# Mutations in a minibinder against a zinc/iron-chelating domain-containing protein

The target is a zinc/iron-chelating domain-containing protein from Desulfovibrionales.

Target sequence: MNDTSIIHPDVCSRCAVRGRTCCSVVSGDEEFCFPISIPEMNAIRSAGQGGDDSFVLVANTPGFVEQLGFLMPERDIEAAFPRQGSHWRLATTAQGECTFLGREGCLLDRSVRPIYCRLFPLWQFQGQLTWFTAAECLANEECGSLAAMIEAMNTSRTEVRGLFSEMCSKLGLEPDAKVKS

Starting binder sequence: MRRLREYVLVLDEETSIRIWKDGGKWYMLFRSPDTTERLEADEDLKVELLRAFREIVEEYFRRQ

Every structure and every effect on binding described here comes from computation, and none has been measured in an experiment.

## Design 1: arginine 51 to isoleucine

With isoleucine at this helix position, the design is expected to bind about as well as its parent, the starting binder, which is retained. Binder Arg51 forms a salt bridge with target Glu66 but also lies near the positive charge of target Arg83. Ile51 still touches Glu66 while shedding both the attraction and the repulsion, which may offset each other. Binder Lys21 also gains a salt bridge with target Asp29.

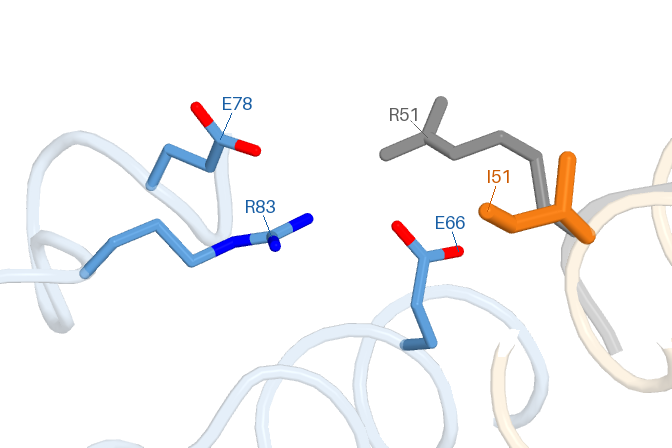
Arginine 51 to isoleucine, with the old side chain in gray, the new one in orange and target Glu66, Glu78 and Arg83 in blue. Only one of the repeated predictions is pictured each time, with dashes for its possible hydrogen bonds; the text goes by what most predictions agree on, which may be fewer bonds.

## Design 2: arginine 2 to serine

Serine at this position in the N-terminal loop leaves predicted binding essentially unchanged and is not adopted. Binder Arg2 rests against target Tyr116 and Phe120, whereas the short Ser2 only grazes target Ser24. Arginine therefore seems to draw little net benefit from its aromatic neighbors.

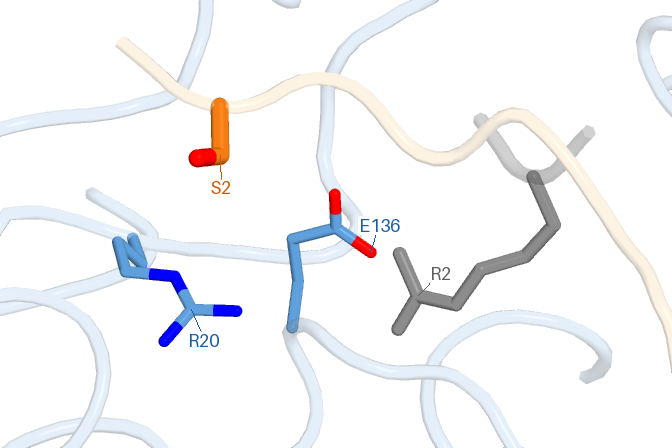
Arginine 2 to serine, with the old binder superimposed on the new pose and target Arg20 and Glu136 drawn.

## Design 3: arginine 2 to histidine

The histidine variant is expected to be a stronger binder and becomes the parent. Binder His2 lies against target Tyr116 and Phe120, just as arginine does, so the contacts alone do not explain the gain. A compact, largely neutral ring may suit this aromatic patch better than a long, charged side chain.

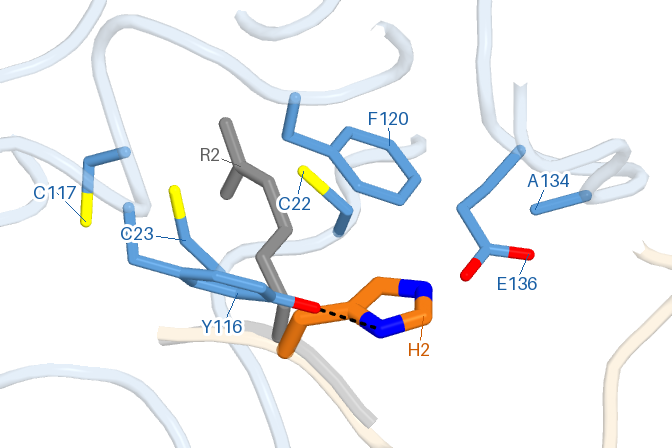
Arginine 2 to histidine, among target residues including Cys22, Tyr116, Phe120 and Glu136.

## Design 4: leucine 11 to alanine

Alanine at this position in the first strand is expected to give a weaker binder, so the parent keeps leucine. Binder Leu11 packs against target Phe125 and Thr130 and makes a backbone hydrogen bond to target Gln128. Ala11 retains only a marginal contact with Thr130, and binder Val10 loses its backbone pairing with target Trp131. A methyl group is probably too small to seat this part of the strand.

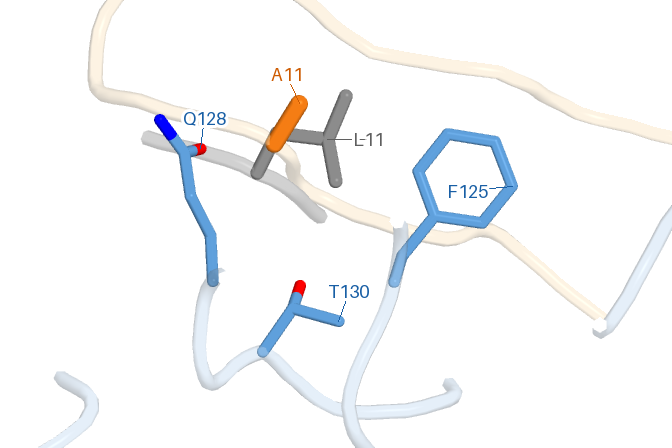
Leucine 11 to alanine, beside target Phe125, Gln128 and Thr130.

## Design 5: arginine 3 to tyrosine, isoleucine 17 to tyrosine, arginine 51 to tyrosine and glutamate 58 to tryptophan

These aromatic mutations in the loop, second strand and helix are expected to produce a much weaker binder, and none is kept. In the parent, binder Arg3 and Arg51 form salt bridges with target Glu136 and Glu66, respectively. Binder Ile17 meets target Phe70 and Phe125, and binder Glu58 touches target Pro73. The variant cannot be placed reliably on the target. Crowding by the large rings is plausible, but no single mutation can be blamed.

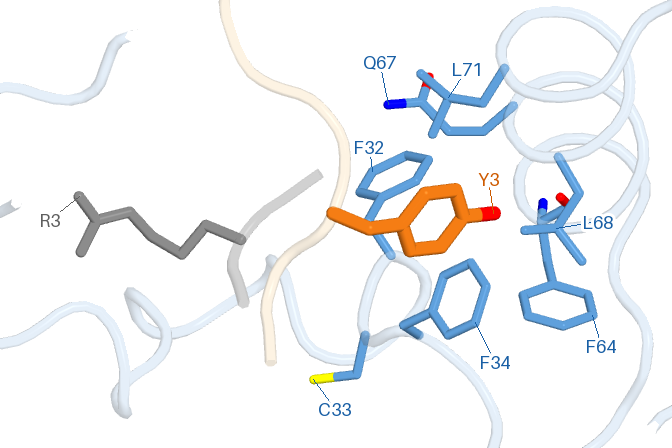
Arginine 3 to tyrosine, with the variant superimposed on the parent's pose near target Phe32, Phe34, Gln67 and Leu71.

## Design 6: leucine 11 to glutamate

With glutamate at position 11, a weaker binder is expected, and the parent stands. Binder Glu11 gives up leucine's packing against target Phe125 and Thr130 and scarcely reaches target Gln128. Binder Glu6 and Val8 gain backbone hydrogen bonds, while binder Leu4 and Arg5 lose interactions. A carboxylate, which is costly to remove from water, is probably a poor partner for the Phe125 ring.

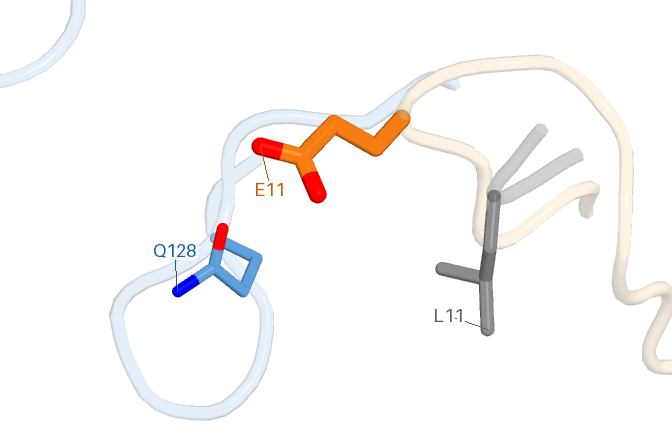
Leucine 11 to glutamate, with the old binder superimposed on the new pose and target Gln128 drawn.

## Design 7: lysine 46 to tyrosine

Tyrosine at this helix position is expected to make a much stronger binder, and it joins His2 in the new parent. Binder Lys46 and Tyr46 both pack against target Phe32 and hydrogen-bond to target Gln67, so no new partner accounts for the large gain. One interpretation is that a rigid ring offers Phe32 a broader nonpolar face while preserving the polar contact. The gain comes despite the loss of a backbone hydrogen bond between binder Val10 and target Thr130.

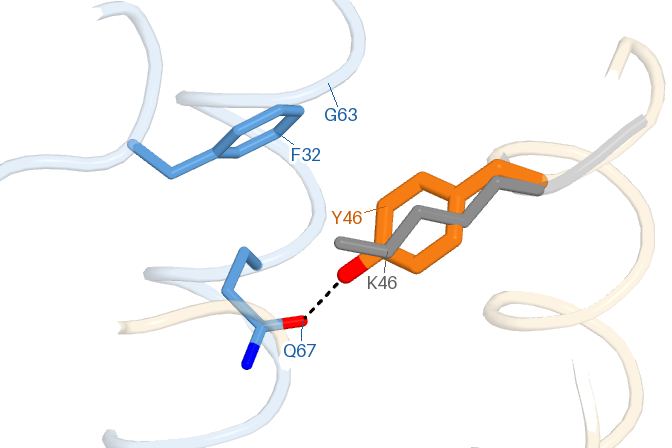
Lysine 46 to tyrosine, beside target Phe32, Gly63 and Gln67.

## Design 8: methionine 1 to leucine, arginine 3 to methionine, isoleucine 17 to leucine and isoleucine 19 to valine

This combination is expected to be neither a stronger nor a weaker binder and is set aside. Binder Leu1 keeps much of methionine's packing and adds backbone hydrogen bonds with target Cys22 and Phe34. Binder Met3 trades arginine's contact with target Val26 for a largely hydrophobic patch that includes target Phe32, Phe34, Leu68 and Leu71.

Meanwhile, binder His2 leaves target Tyr116 and Phe120. In the second strand, Leu17 preserves isoleucine's contacts, but the shorter Val19 no longer reaches target Phe70. These gains and losses may cancel.

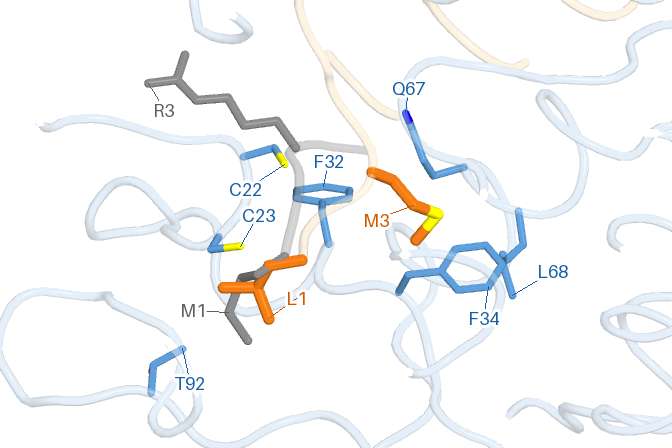
Methionine 1 to leucine and arginine 3 to methionine, among target residues including Cys22, Phe32, Phe34 and Thr92.

## Design 9: valine 8 to glutamate

Glutamate at this first-strand position makes no appreciable difference to predicted binding, and valine stays. Binder Glu8 keeps the backbone pairing with target Thr133 and adds packing and a further hydrogen bond to the same residue. The added bond may be worth little because water competes for both partners.

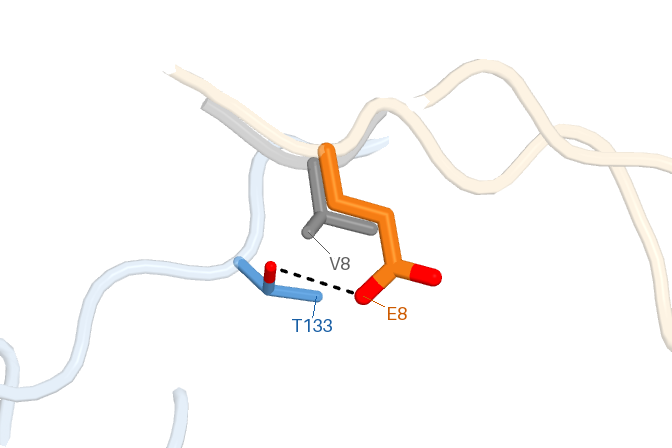
Valine 8 to glutamate, next to target Thr133.

## Design 10: histidine 2 to arginine, valine 8 to phenylalanine, glutamate 13 to aspartate and tyrosine 46 to lysine

Together, these mutations are expected to yield a much weaker binder, leaving the parent in place. No dependable bound arrangement emerges. In the parent, binder His2 contacts target Cys22, Tyr116 and Phe120, binder Val8 pairs with target Thr133, and binder Tyr46 engages target Phe32 and Gln67. Binder Glu13, in a loop, has no stable partner. Reversing the favorable mutations at positions 2 and 46 probably contributes, although the individual effects cannot be separated.

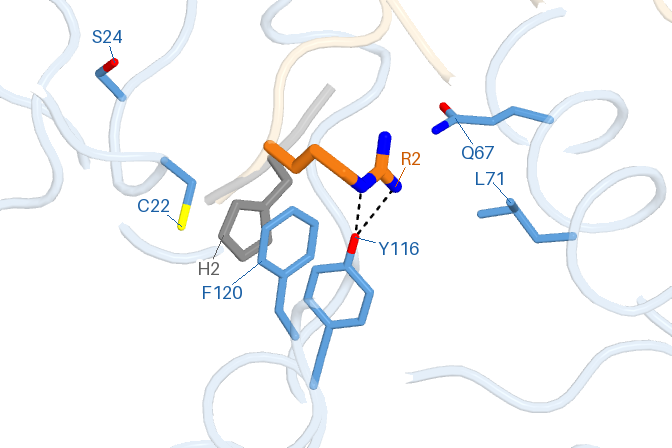
Histidine 2 to arginine, among target residues including Cys22, Ser24, Tyr116 and Phe120.

## Design 11: arginine 5 to glycine

The glycine variant is expected to match the parent in binding and does not replace it. Binder Arg5, in the N-terminal loop, forms a salt bridge with target Asp29 and leans on target Phe32, while Gly5 only brushes target Phe32 and Gln67. The salt bridge thus appears dispensable, as charge pairs on protein surfaces often are.

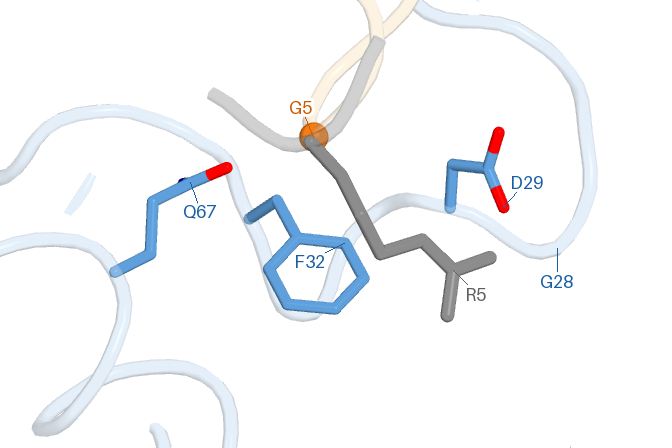
Arginine 5 to glycine, near target Gly28, Asp29, Phe32 and Gln67.

## Design 12: histidine 2 to tyrosine, valine 8 to phenylalanine, leucine 11 to glutamine and phenylalanine 61 to leucine

The design carrying these mutations is expected to be a much weaker binder and is dropped. Binder Tyr2 moves from histidine's site to target Cys33, and binder Leu61 keeps target Phe125 but exchanges target Gln126 for Gln128.

Along the first strand, Phe8 touches target Trp131 and Thr133 without valine's backbone pairing, and Gln11 makes no lasting contact. Binder Leu9 also loses target Trp123, Trp131 and Phe132. Loosening of this strand is a likely cause, though it cannot be assigned to one mutation.

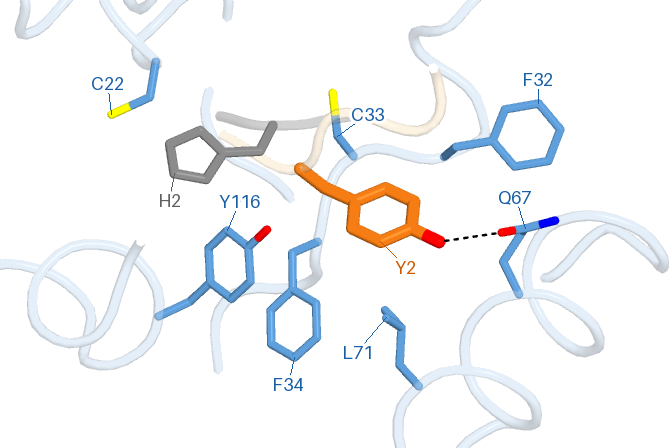
Histidine 2 to tyrosine, among target residues including Cys22, Cys33, Phe34 and Tyr116.

## Design 13: arginine 5 to isoleucine

Isoleucine at position 5 is expected to make the binder weaker, so arginine remains. Binder Ile5 touches target Asp29, Phe32 and Gln67 but cannot form the salt bridge. That loss alone is an unlikely explanation, since glycine is tolerated. The β-branched side chain may instead distort the loop, consistent with binder Met1 moving from target Cys33, Leu90 and Thr92 to target Cys22, Tyr116 and Phe120.

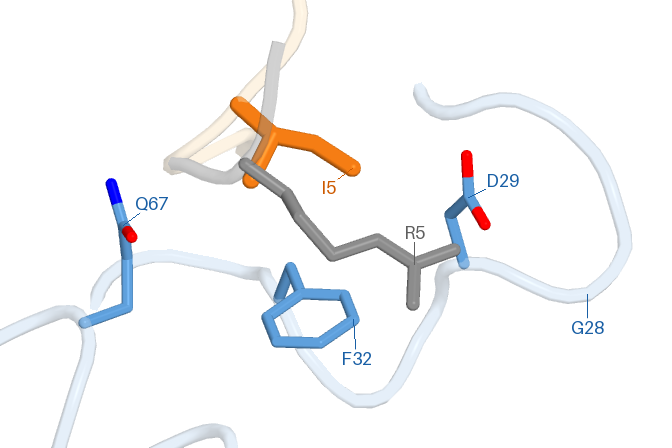
Arginine 5 to isoleucine, near target Gly28, Asp29, Phe32 and Gln67.

## Design 14: phenylalanine 61 to histidine

With histidine near the end of the helix, an equally strong binder is expected, and the parent is unchanged. Binder Phe61 lies against target Phe125 and Gln126. His61 loses Phe125 but hydrogen-bonds to Gln126, and binder Arg54 gains a hydrogen bond to the backbone of target Pro73. These polar contacts may compensate for the lost aromatic packing.

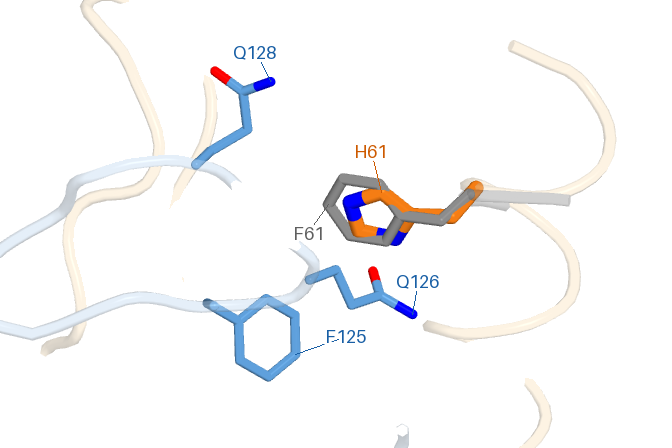
Phenylalanine 61 to histidine, beside target Phe125, Gln126 and Gln128.

## Design 15: histidine 2 to tyrosine

On its own, tyrosine at position 2 leaves expected binding about the same and is not carried forward. Binder Tyr2 leaves target Cys22, Tyr116 and Phe120 for target Cys23, Ser24, Cys33, Leu90 and Cys98, apparently an even exchange. This mutation alone therefore does not account for the large predicted loss in design 12.

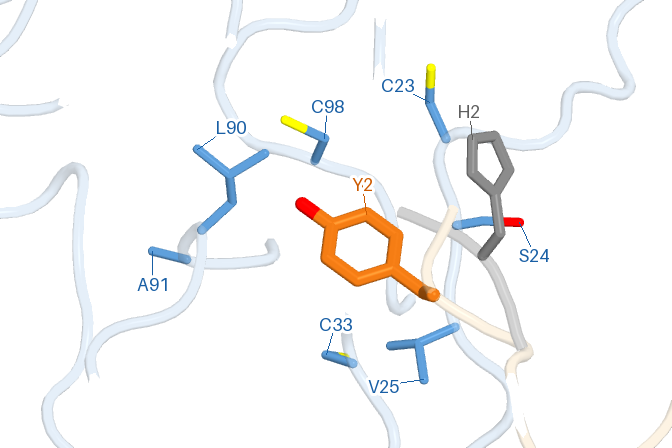
Histidine 2 to tyrosine, among target residues including Cys23, Ser24, Cys33, Leu90 and Cys98.

## Design 16: leucine 4 to isoleucine

This conservative loop mutation is expected to give a weaker binder, and leucine is retained. Binder Leu4 contacts target Phe32 and Phe34 and makes a backbone hydrogen bond to target Gln67. Ile4 keeps these, adds backbone pairing with Phe32 and reaches target Phe64, Leu68 and Leu71. The contacts do not explain the decline, although branching next to the backbone may strain the loop.

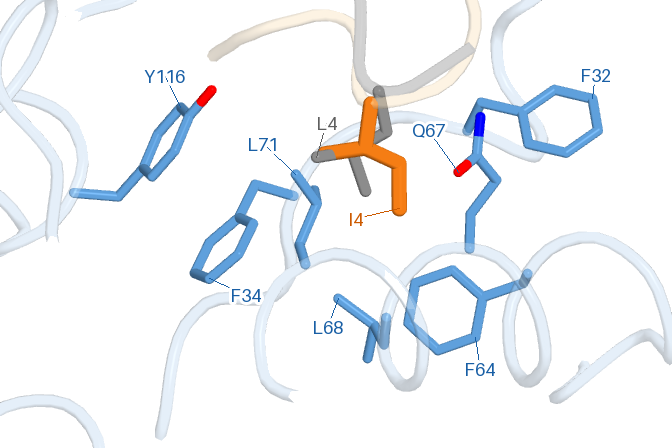
Leucine 4 to isoleucine, among target residues including Phe32, Phe34, Phe64, Gln67 and Leu71.

## Design 17: arginine 3 to serine, arginine 5 to glycine, leucine 11 to isoleucine and arginine 63 to serine

With these mutations, the design is expected to be a stronger binder, and all are kept. Binder Ser3 replaces arginine's contact with target Val26 by packing against target Val25 and hydrogen-bonding to the backbone of target Asp29. Binder Gly5 gives up the salt bridge to Asp29, which binder Lys21 now supplies. Binder Ile11 still covers target Phe125 and Thr130, without the hydrogen bond to target Gln128, and helix position 63 has no persistent target contact before or after.

Binder His2 also gains backbone pairing with target Phe34, and binder Trp26 reaches target Phe32. Smaller side chains may let the loop settle more closely, but no mutation can be credited individually, and Gly5 alone is neutral.

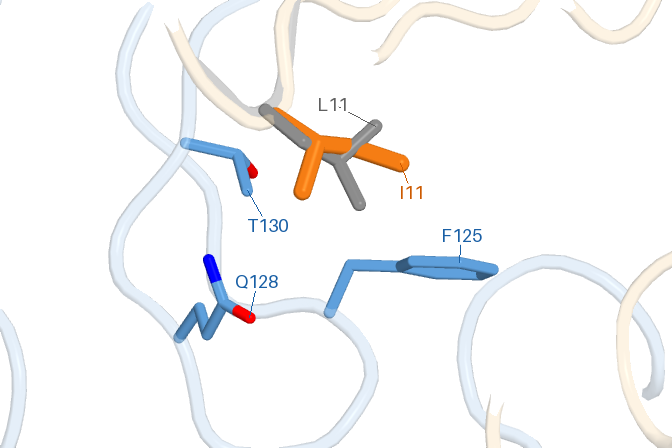
Leucine 11 to isoleucine, beside target Phe125, Gln128 and Thr130.

## The resulting binder and what the predictions favor

Design 17 is the best overall and is expected to be a much stronger binder than the starting sequence. Its new residues are His2, Ser3, Gly5, Ile11, Tyr46 and Ser63.

Final binder sequence: MHSLGEYVLVIDEETSIRIWKDGGKWYMLFRSPDTTERLEADEDLYVELLRAFREIVEEYFRSQ

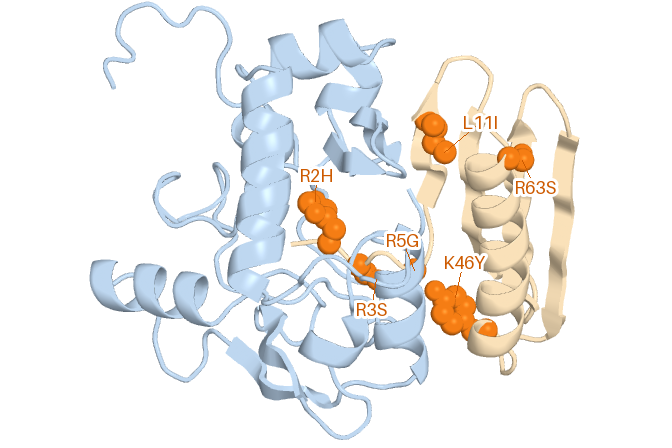
The final complex, with the target in pale blue, the binder in pale orange and side chains that differ from the start as orange spheres.

The predictions favor a largely hydrophobic interface held in register by backbone hydrogen bonds. On the binder's helix, the clearest preference is for tyrosine over lysine at position 46, against target Phe32. Binder Leu50, Phe53 and Val57 join Ile17 and Ile19 around target Phe70, although none is tested alone. In the first strand, binder Val8 and Val10 pair with the backbone of target Thr133 and Trp131, while binder Leu9 lies among aromatic rings. Position 11 favors a sizable aliphatic side chain, leucine or isoleucine, against target Phe125.

In the binder's N-terminal loop, the predictions favor histidine at position 2, beside target Tyr116 and Phe120, and leucine at position 4, with small residues accommodated at 3 and 5. The salt bridges of binder Arg5 and Arg51 each appear expendable, and extra contacts do not by themselves improve predicted binding. The changes to avoid, by these predictions, are alanine or glutamate at position 11, isoleucine at 4 or 5, and combinations that add several bulky aromatics at once or pull the first strand away from the target.